Engineer: A glycine lies exposed on a helix of the target, a TIR domain-containing protein from Liquorilactobacillus, with binder residues crowding around it.

The target is: MANKVYKGFFITPIKEKDSDEYKNSIHISSLINNSFHSENISAKLSRVDQLHHTGNILKNVLLEIRKSDFVIADLTGQNPNVYYELGVARGISKNTICICQKENYDLASDIGGDYTIPYNLLDESSELEFTNDIIQAFKELNFNPNLHSMADLYYEVVDEVKD

The starting minibinder is: SSHLRRRIDEYEEELRELAEELADVIEDLIELQRKAKDDDDGDKKKRRRKRAMLMIKIGEYKVKILFIVLIIAVLREAAARS

The two are predicted to dock like this:
């Protein structure tokens, strides 16, 4: 417990390395990870830019979400791939925080619920407000192992029958 | 064993139910796209919200179905060994 690093998976709208959206996702993950560090929280958010073989997109996303303890999903731009990946995370009962650009909050909060955090990263004050909200949302997540996801159930069955 | 067969039957029923739910979600998404013509801005926002919820459900149901299929496969293999 004391030495665990909580692994976060970052679901983002755009994955091309040279896009403004990709650079924005790097900036957001840096802000969040720096806040975890400054708050002495053993957590790390990753996934910046993986465009993998199209034949394995679901498998790769599911494996990364399965390995993570929580997910942060950026709902900006109403990207269908982000919604799909959020659904995959929910299907295995993964802890989820949703974020969006402030202009999109009205719609995004309907989708993301209580853990939807708007951002407007124009200055240090707005960045601090955002990261403080992220830290608070993270502290409210439930990492209690009493929840049985479909993935957990599958592995329990495998263990039961592997005589 | 009868225990393993009963568990298999229960998961097969759950699989059938989830497959029907997924088919309904996909049909709703197709119907939503058919109604997209001539929407005003208010209708477009409502349609975007519904599309988002349907895409989330597709992801959720597909992954649940995947794991149920895997569970059934493991149980069937165990039943064949016993």
């Amino acid at each position: 417990m004391a030495n665990k690093v909580y692994k976060g998976f970052f679901i983002t709208p755009i994955k091309e390395k040279d896009s403004d959206e990709y650079k924005n996702s790097i900036h957001i993950s840096s802000l969040i990870n720096n806040s975890f560090h400054s708050e002495n929280i053993s957590a790390k958010l990753s996934r910046v830019d993986q465009l993998h073989h199209t034949g394995n997109i679901l498998k790769n996303v599911l494996l990364e979400i399965r390995k993570s303890d929580f997910v942060i999903a950026d709902l900006t731009g109403q990207n269908p791939n982000v919604y799909y990946e959020l659904g995959v995370a929910r299907g295995i009962s993964k802890n989820t925080i949703c974020i969006c650009q402030k202009e999109n909050y009205d719609l995004a909060s309907d989708i993301g619920g209580d853990y939807t955090i708007p951002y407007n990263l124009l200055d240090e004050s707005s960045e601090l407000e955002f990261t403080n909200d992220i830290i608070q949302a993270f502290k409210e997540l439930n990492f209690n192992p009493n929840l049985h996801s479909m993935a957990d159930l599958y592995y329990e069955v495998v263990d039961e029958v592997k005589d | 064993s009868s225990h393993l067969r009963r568990r298999i039957d229960e998961y097969e029923e759950e699989l059938r139910e989830l497959a029907e739910e997924l088919a309904d979600v996909i049909e709703d998404l197709i119907e939503l796209q058919r109604k997209a013509k001539d929407d005003d801005d208010g209708d477009k926002k409502k349609r975007r919200r519904k599309r988002a919820m349907l895409m989330i459900k597709i992801g959720e149901y597909k992954v649940k179905i995947l794991f149920i299929v895997l569970i059934i496969a493991v149980l069937r293999e165990a039943a064949a060994r016993s």

Analyst: That is target G91. The binder's second helix crosses it, running from target D106 and D110, past Y83 and Y84, to a greasy stretch between M150 and V161. Every structure and effect on binding here is a computed estimate, plausible but unmeasured.

Engineer: What does V to K at binder position 63 do?

Analyst: Predicted affinity decreases sharply. The valine nestles among target L62, V88, G91 and I92, whereas the lysine variant has no reliable docked position. Burying a long, charged side chain in that nonpolar patch is probably too costly.

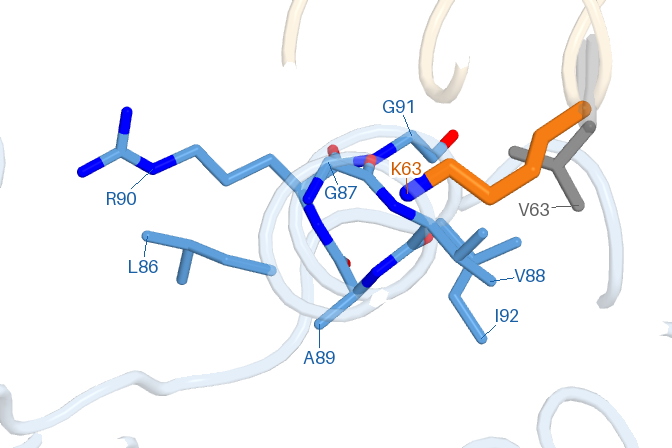
V to K at position 63 is overlaid on the parent's pose, with the old side chain gray, the new one orange, and target residues including V88, G91 and I92 blue. The close-ups each come from a single predicted structure, whose polar contacts are dashed; the text counts only contacts that most of the models share.

Engineer: And A to P at position 78?

Analyst: Predicted affinity holds level. Proline gives up alanine's contact with target V161, and binder R81 loses its hydrogen bond there. Binder V74 picks up target V157 and V161, perhaps compensating. The starting design remains the parent.

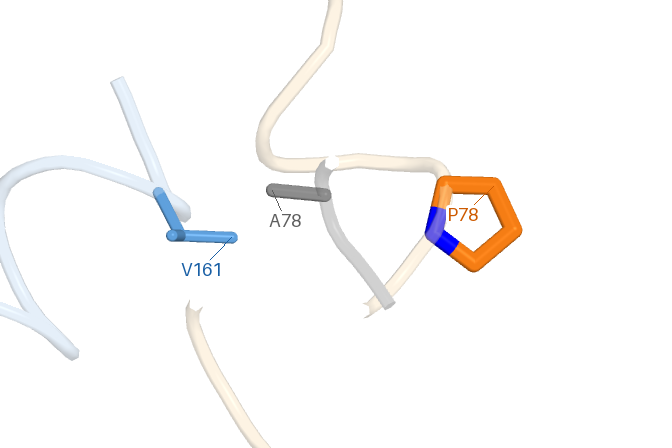
A to P at position 78 is shown beside target V161.

Engineer: What about R to E at position 7?

Analyst: The model sees little difference, so arginine stays. A salt bridge from the binder's first helix to target E160 becomes a meeting of like charges, suggesting that this pairing contributes little.

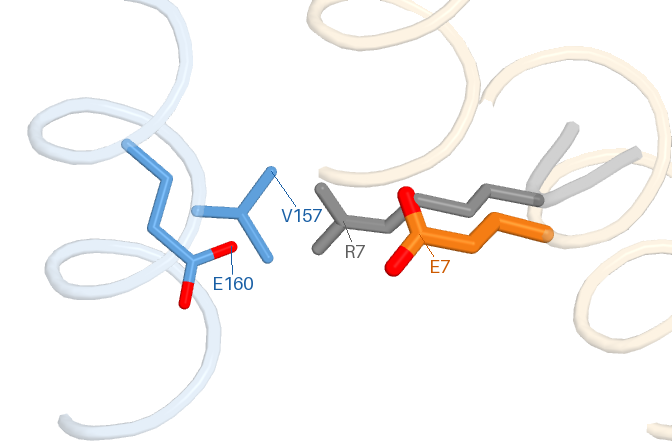
R to E at position 7 appears with target V157 and E160.

Engineer: Suppose a variant combines R to M at position 48, I to M at 58, V to L at 63 and R to P at 81.

Analyst: That is expected to hurt, and it is dropped. The methionines still touch target Q78 and Y84, and leucine keeps valine's neighbors, but proline loses the hydrogen bond to target V161. That bond also disappears harmlessly with proline at 78, so leucine's shape may matter more, though no mutation is isolated.

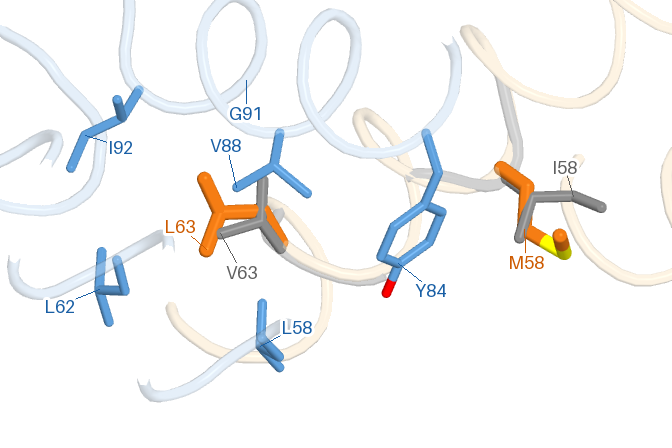
V to L at position 63 and I to M at 58 are shown with target L62, Y84, V88 and I92.

Engineer: How does M to H at position 55 fare?

Analyst: Predicted affinity increases, and this variant becomes the parent. Methionine rests on target P80, while histidine reaches both P80 and Y83. Its ring plausibly covers more of this surface of proline and aromatic rings.

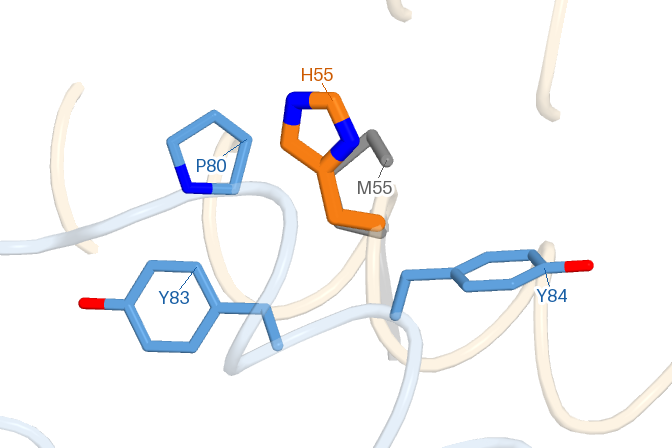
M to H at position 55 appears beside target P80, Y83 and Y84.

Engineer: And I to L at position 58?

Analyst: Expected binding is about the same, so the parent stands. Either side chain lies against target Y84, which apparently accepts both shapes. Elsewhere, binder M53 gains contact with target I111 while binder H55 slips off target Y83.

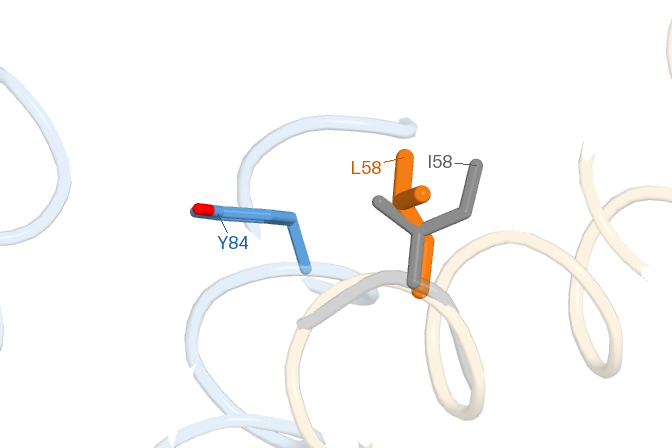
I to L at position 58 is shown against target Y84.

Engineer: What happens with R to K at position 49?

Analyst: It is predicted to be neutral and is not kept. Arginine touches target L107 and forms a salt bridge with D110, whereas lysine merely touches D110. Binder R48 settles onto target L107, possibly offsetting the loss.

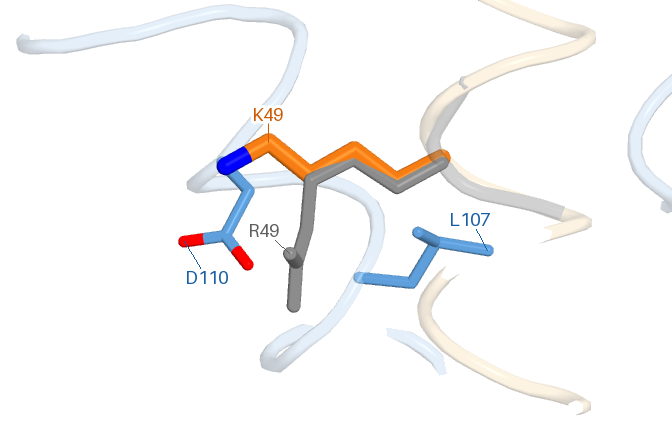
R to K at position 49 appears with target L107 and D110.

Engineer: Take R to A at position 48, E to D at 60, L to F at 66 and L to A at 75.

Analyst: Modelled affinity hardly moves, and the parent stays. Position 48 only grazes the target either way, and aspartate preserves the hydrogen bond to target G87, which runs between backbones. Phenylalanine adds contact with target L58, K59 and L62, while alanine at 75 lets go of target V157. Gain and loss may cancel.

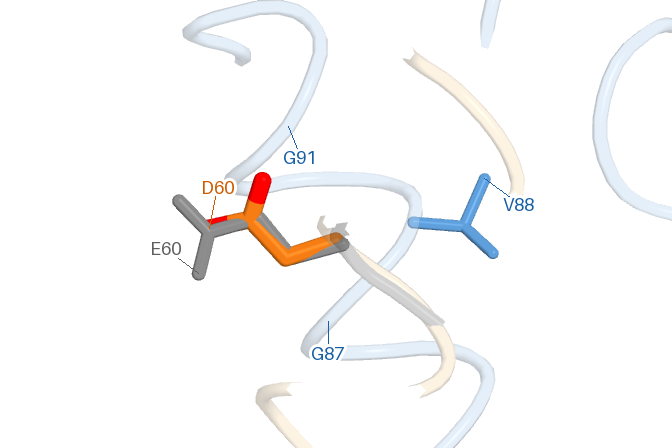
E to D at position 60 is shown with target G87, V88 and G91.

Engineer: How about L to I at position 4, G to W at 59, F to K at 67 and I to F at 71?

Analyst: By the model, this variant is far less likely to bind, and no dependable complex emerges. In the parent, F67 sits among target L62, I92, M150, A151 and Y154, and binder I71 meets target L153, Y154 and V157. Position 4 is peripheral. Lysine would put charge into a hydrophobic pocket, and tryptophan may crowd the target helix, but their effects cannot be separated.

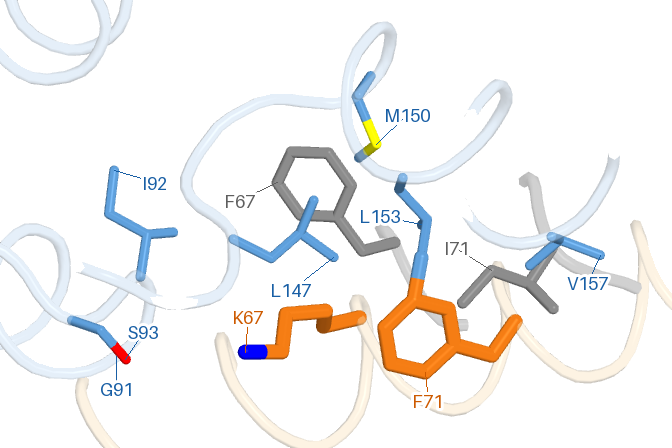
F to K at position 67 and I to F at 71 appear with target I92, M150, L153 and V157.

Engineer: And H to Y at position 55, I to Q at 56, G to V at 59 and V to S at 63?

Analyst: Together they are predicted to destabilize the complex severely, leaving its arrangement uncertain. The parent's I56 lies on target Y83 and G87, and its V63 fills the nonpolar patch. Polar replacements may weaken both contacts, while valine at 59 adds bulk close to target G87. Any of these could contribute.

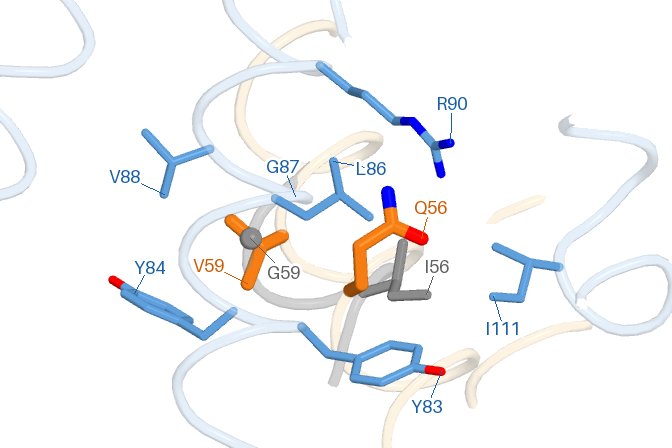
I to Q at position 56 and G to V at 59 are shown with target Y83, Y84 and G87.

Engineer: What about R to A at position 48, H to I at 55, K to D at 62 and V to T at 63?

Analyst: This set is expected to help, and it becomes the parent. Isoleucine spans target P80, Y83 and now Y84, and aspartate adds a hydrogen bond to that same Y84. Threonine, shaped like valine, retains only target G91, and position 48 stays marginal. Binder R51 also bonds to the backbone of target Q78, and binder I56 and E60 reach target R90. Fuller engagement of Y84 may explain the gain, but the credit belongs to the group.

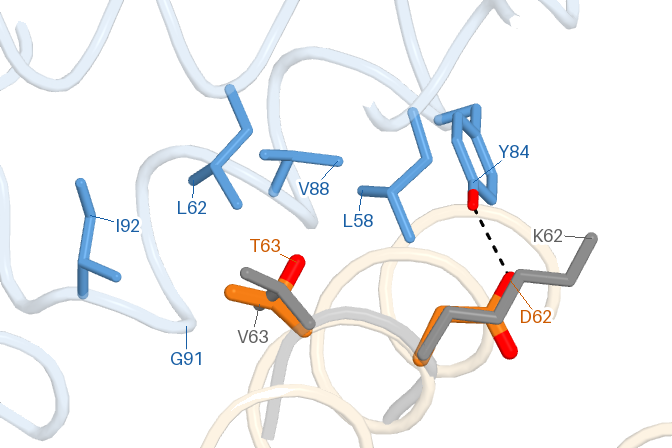
V to T at position 63 and K to D at 62 appear with target Y84, V88 and G91.

Engineer: Consider D to P at position 41, R to K at 49, R to I at 51 and F to Y at 67.

Analyst: Predicted affinity is essentially unchanged, so none carries forward. Position 41 has no lasting contact, lysine keeps the salt bridge to target D110, and tyrosine occupies phenylalanine's pocket. Isoleucine loses the bond to target Q78 without evident net cost.

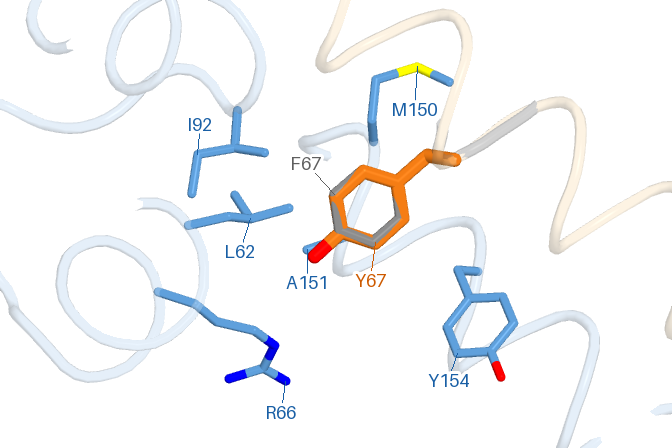
F to Y at position 67 is shown among target L62, I92, M150 and Y154.

Engineer: And R to Q at position 49, I to A at 55, L to I at 66 and L to V at 70?

Analyst: Predicted affinity decreases, and the parent stands. Alanine scarcely reaches target P80, Y83 and Y84. Glutamine trades the salt bridge with target D110 for a hydrogen bond, and binder K45 loses its bridge to target D106. Positions 66 and 70 touch target L58 and Y154. Since the D110 bridge seems dispensable, lost packing at 55 is a reasonable suspect, though unproven.

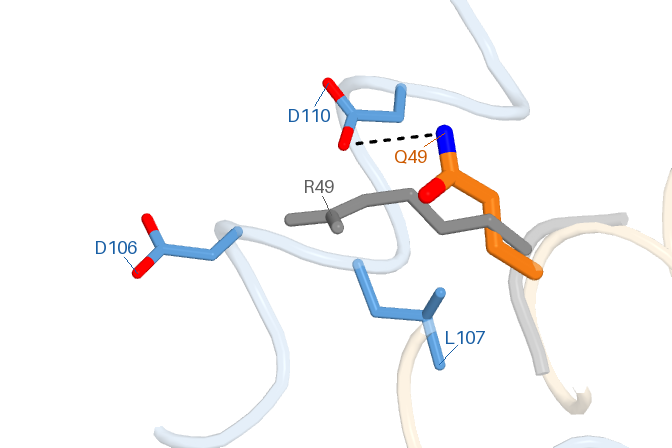
R to Q at position 49 appears with target D106, L107 and D110.

Engineer: What follows from R to K at position 49, M to E at 53, K to M at 64 and L to F at 66?

Analyst: The variant is about as likely to bind, by the model, and is set aside. Contacts fade between position 49 and target D110, 53 and target I111, and 64 and target G91. Phenylalanine settles against target L58 and L62, perhaps making up the difference.

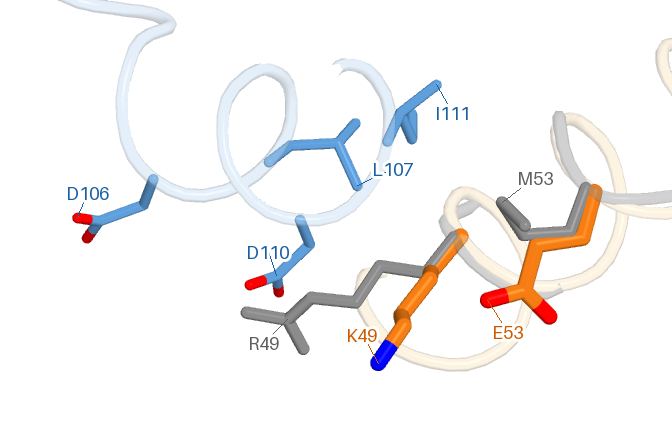
R to K at position 49 and M to E at 53 are shown with target L107, D110 and I111.

Engineer: What does F to Y at position 67 do alone?

Analyst: It is expected neither to help nor to hurt, so phenylalanine stays. Both rings contact target L62, I92, M150, A151 and Y154, suggesting that the ring does the work and the hydroxyl is simply tolerated.

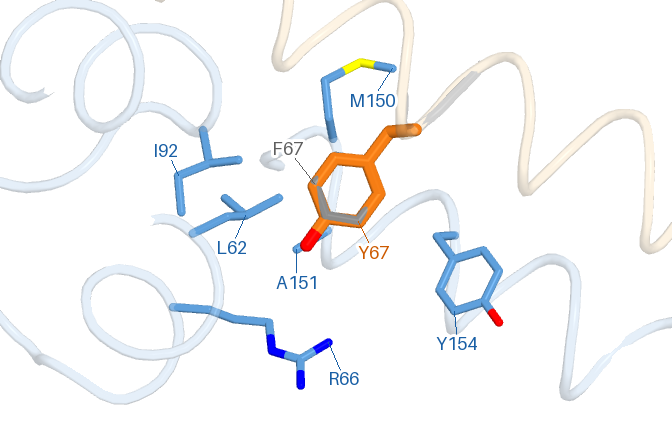
F to Y at position 67 appears with target L62, R66, I92 and Y154.

Engineer: Which design comes out best?

Analyst: The current parent, whose predicted affinity exceeds the start's and whose interface is modelled with confidence. It carries R to A at position 48, M to I at 55, K to D at 62 and V to T at 63.

Its sequence is: SSHLRRRIDEYEEELRELAEELADVIEDLIELQRKAKDDDDGDKKKRARKRAMLIIKIGEYDTKILFIVLIIAVLREAAARS

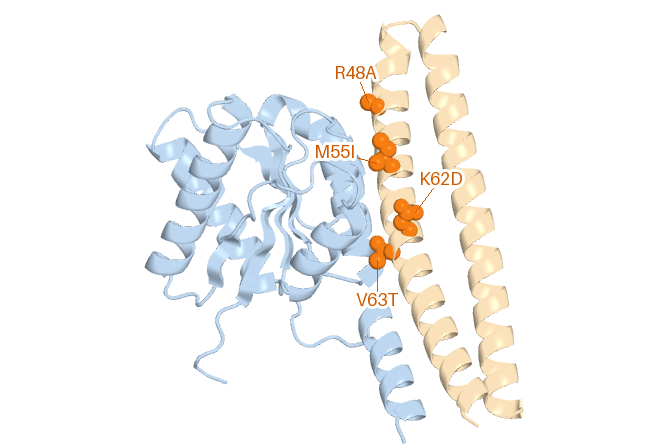
The whole final complex shows the target in pale blue and the binder in pale orange, with side chains that differ from the start as orange spheres.

Engineer: So what does this target want from a binder?

Analyst: The predictions favor a helix with a largely hydrophobic face. That means an aromatic ring at 67 for the pocket by target I92 and Y154, and enough bulk at 55, such as isoleucine, to cover target P80, Y83 and Y84. Position 63 suits compact, branched valine or threonine over target G91. Nonpolar residues at 56 and 71, glycine at 59 and a hydrogen bond partner for target Y84 at 62 also look favorable, though that evidence comes from combined mutations. The salt bridges from 7 and 49 appear negotiable. The predictions argue most directly against lysine at 63, and more tentatively against charge at 67, bulk at 59 or a tiny side chain at 55.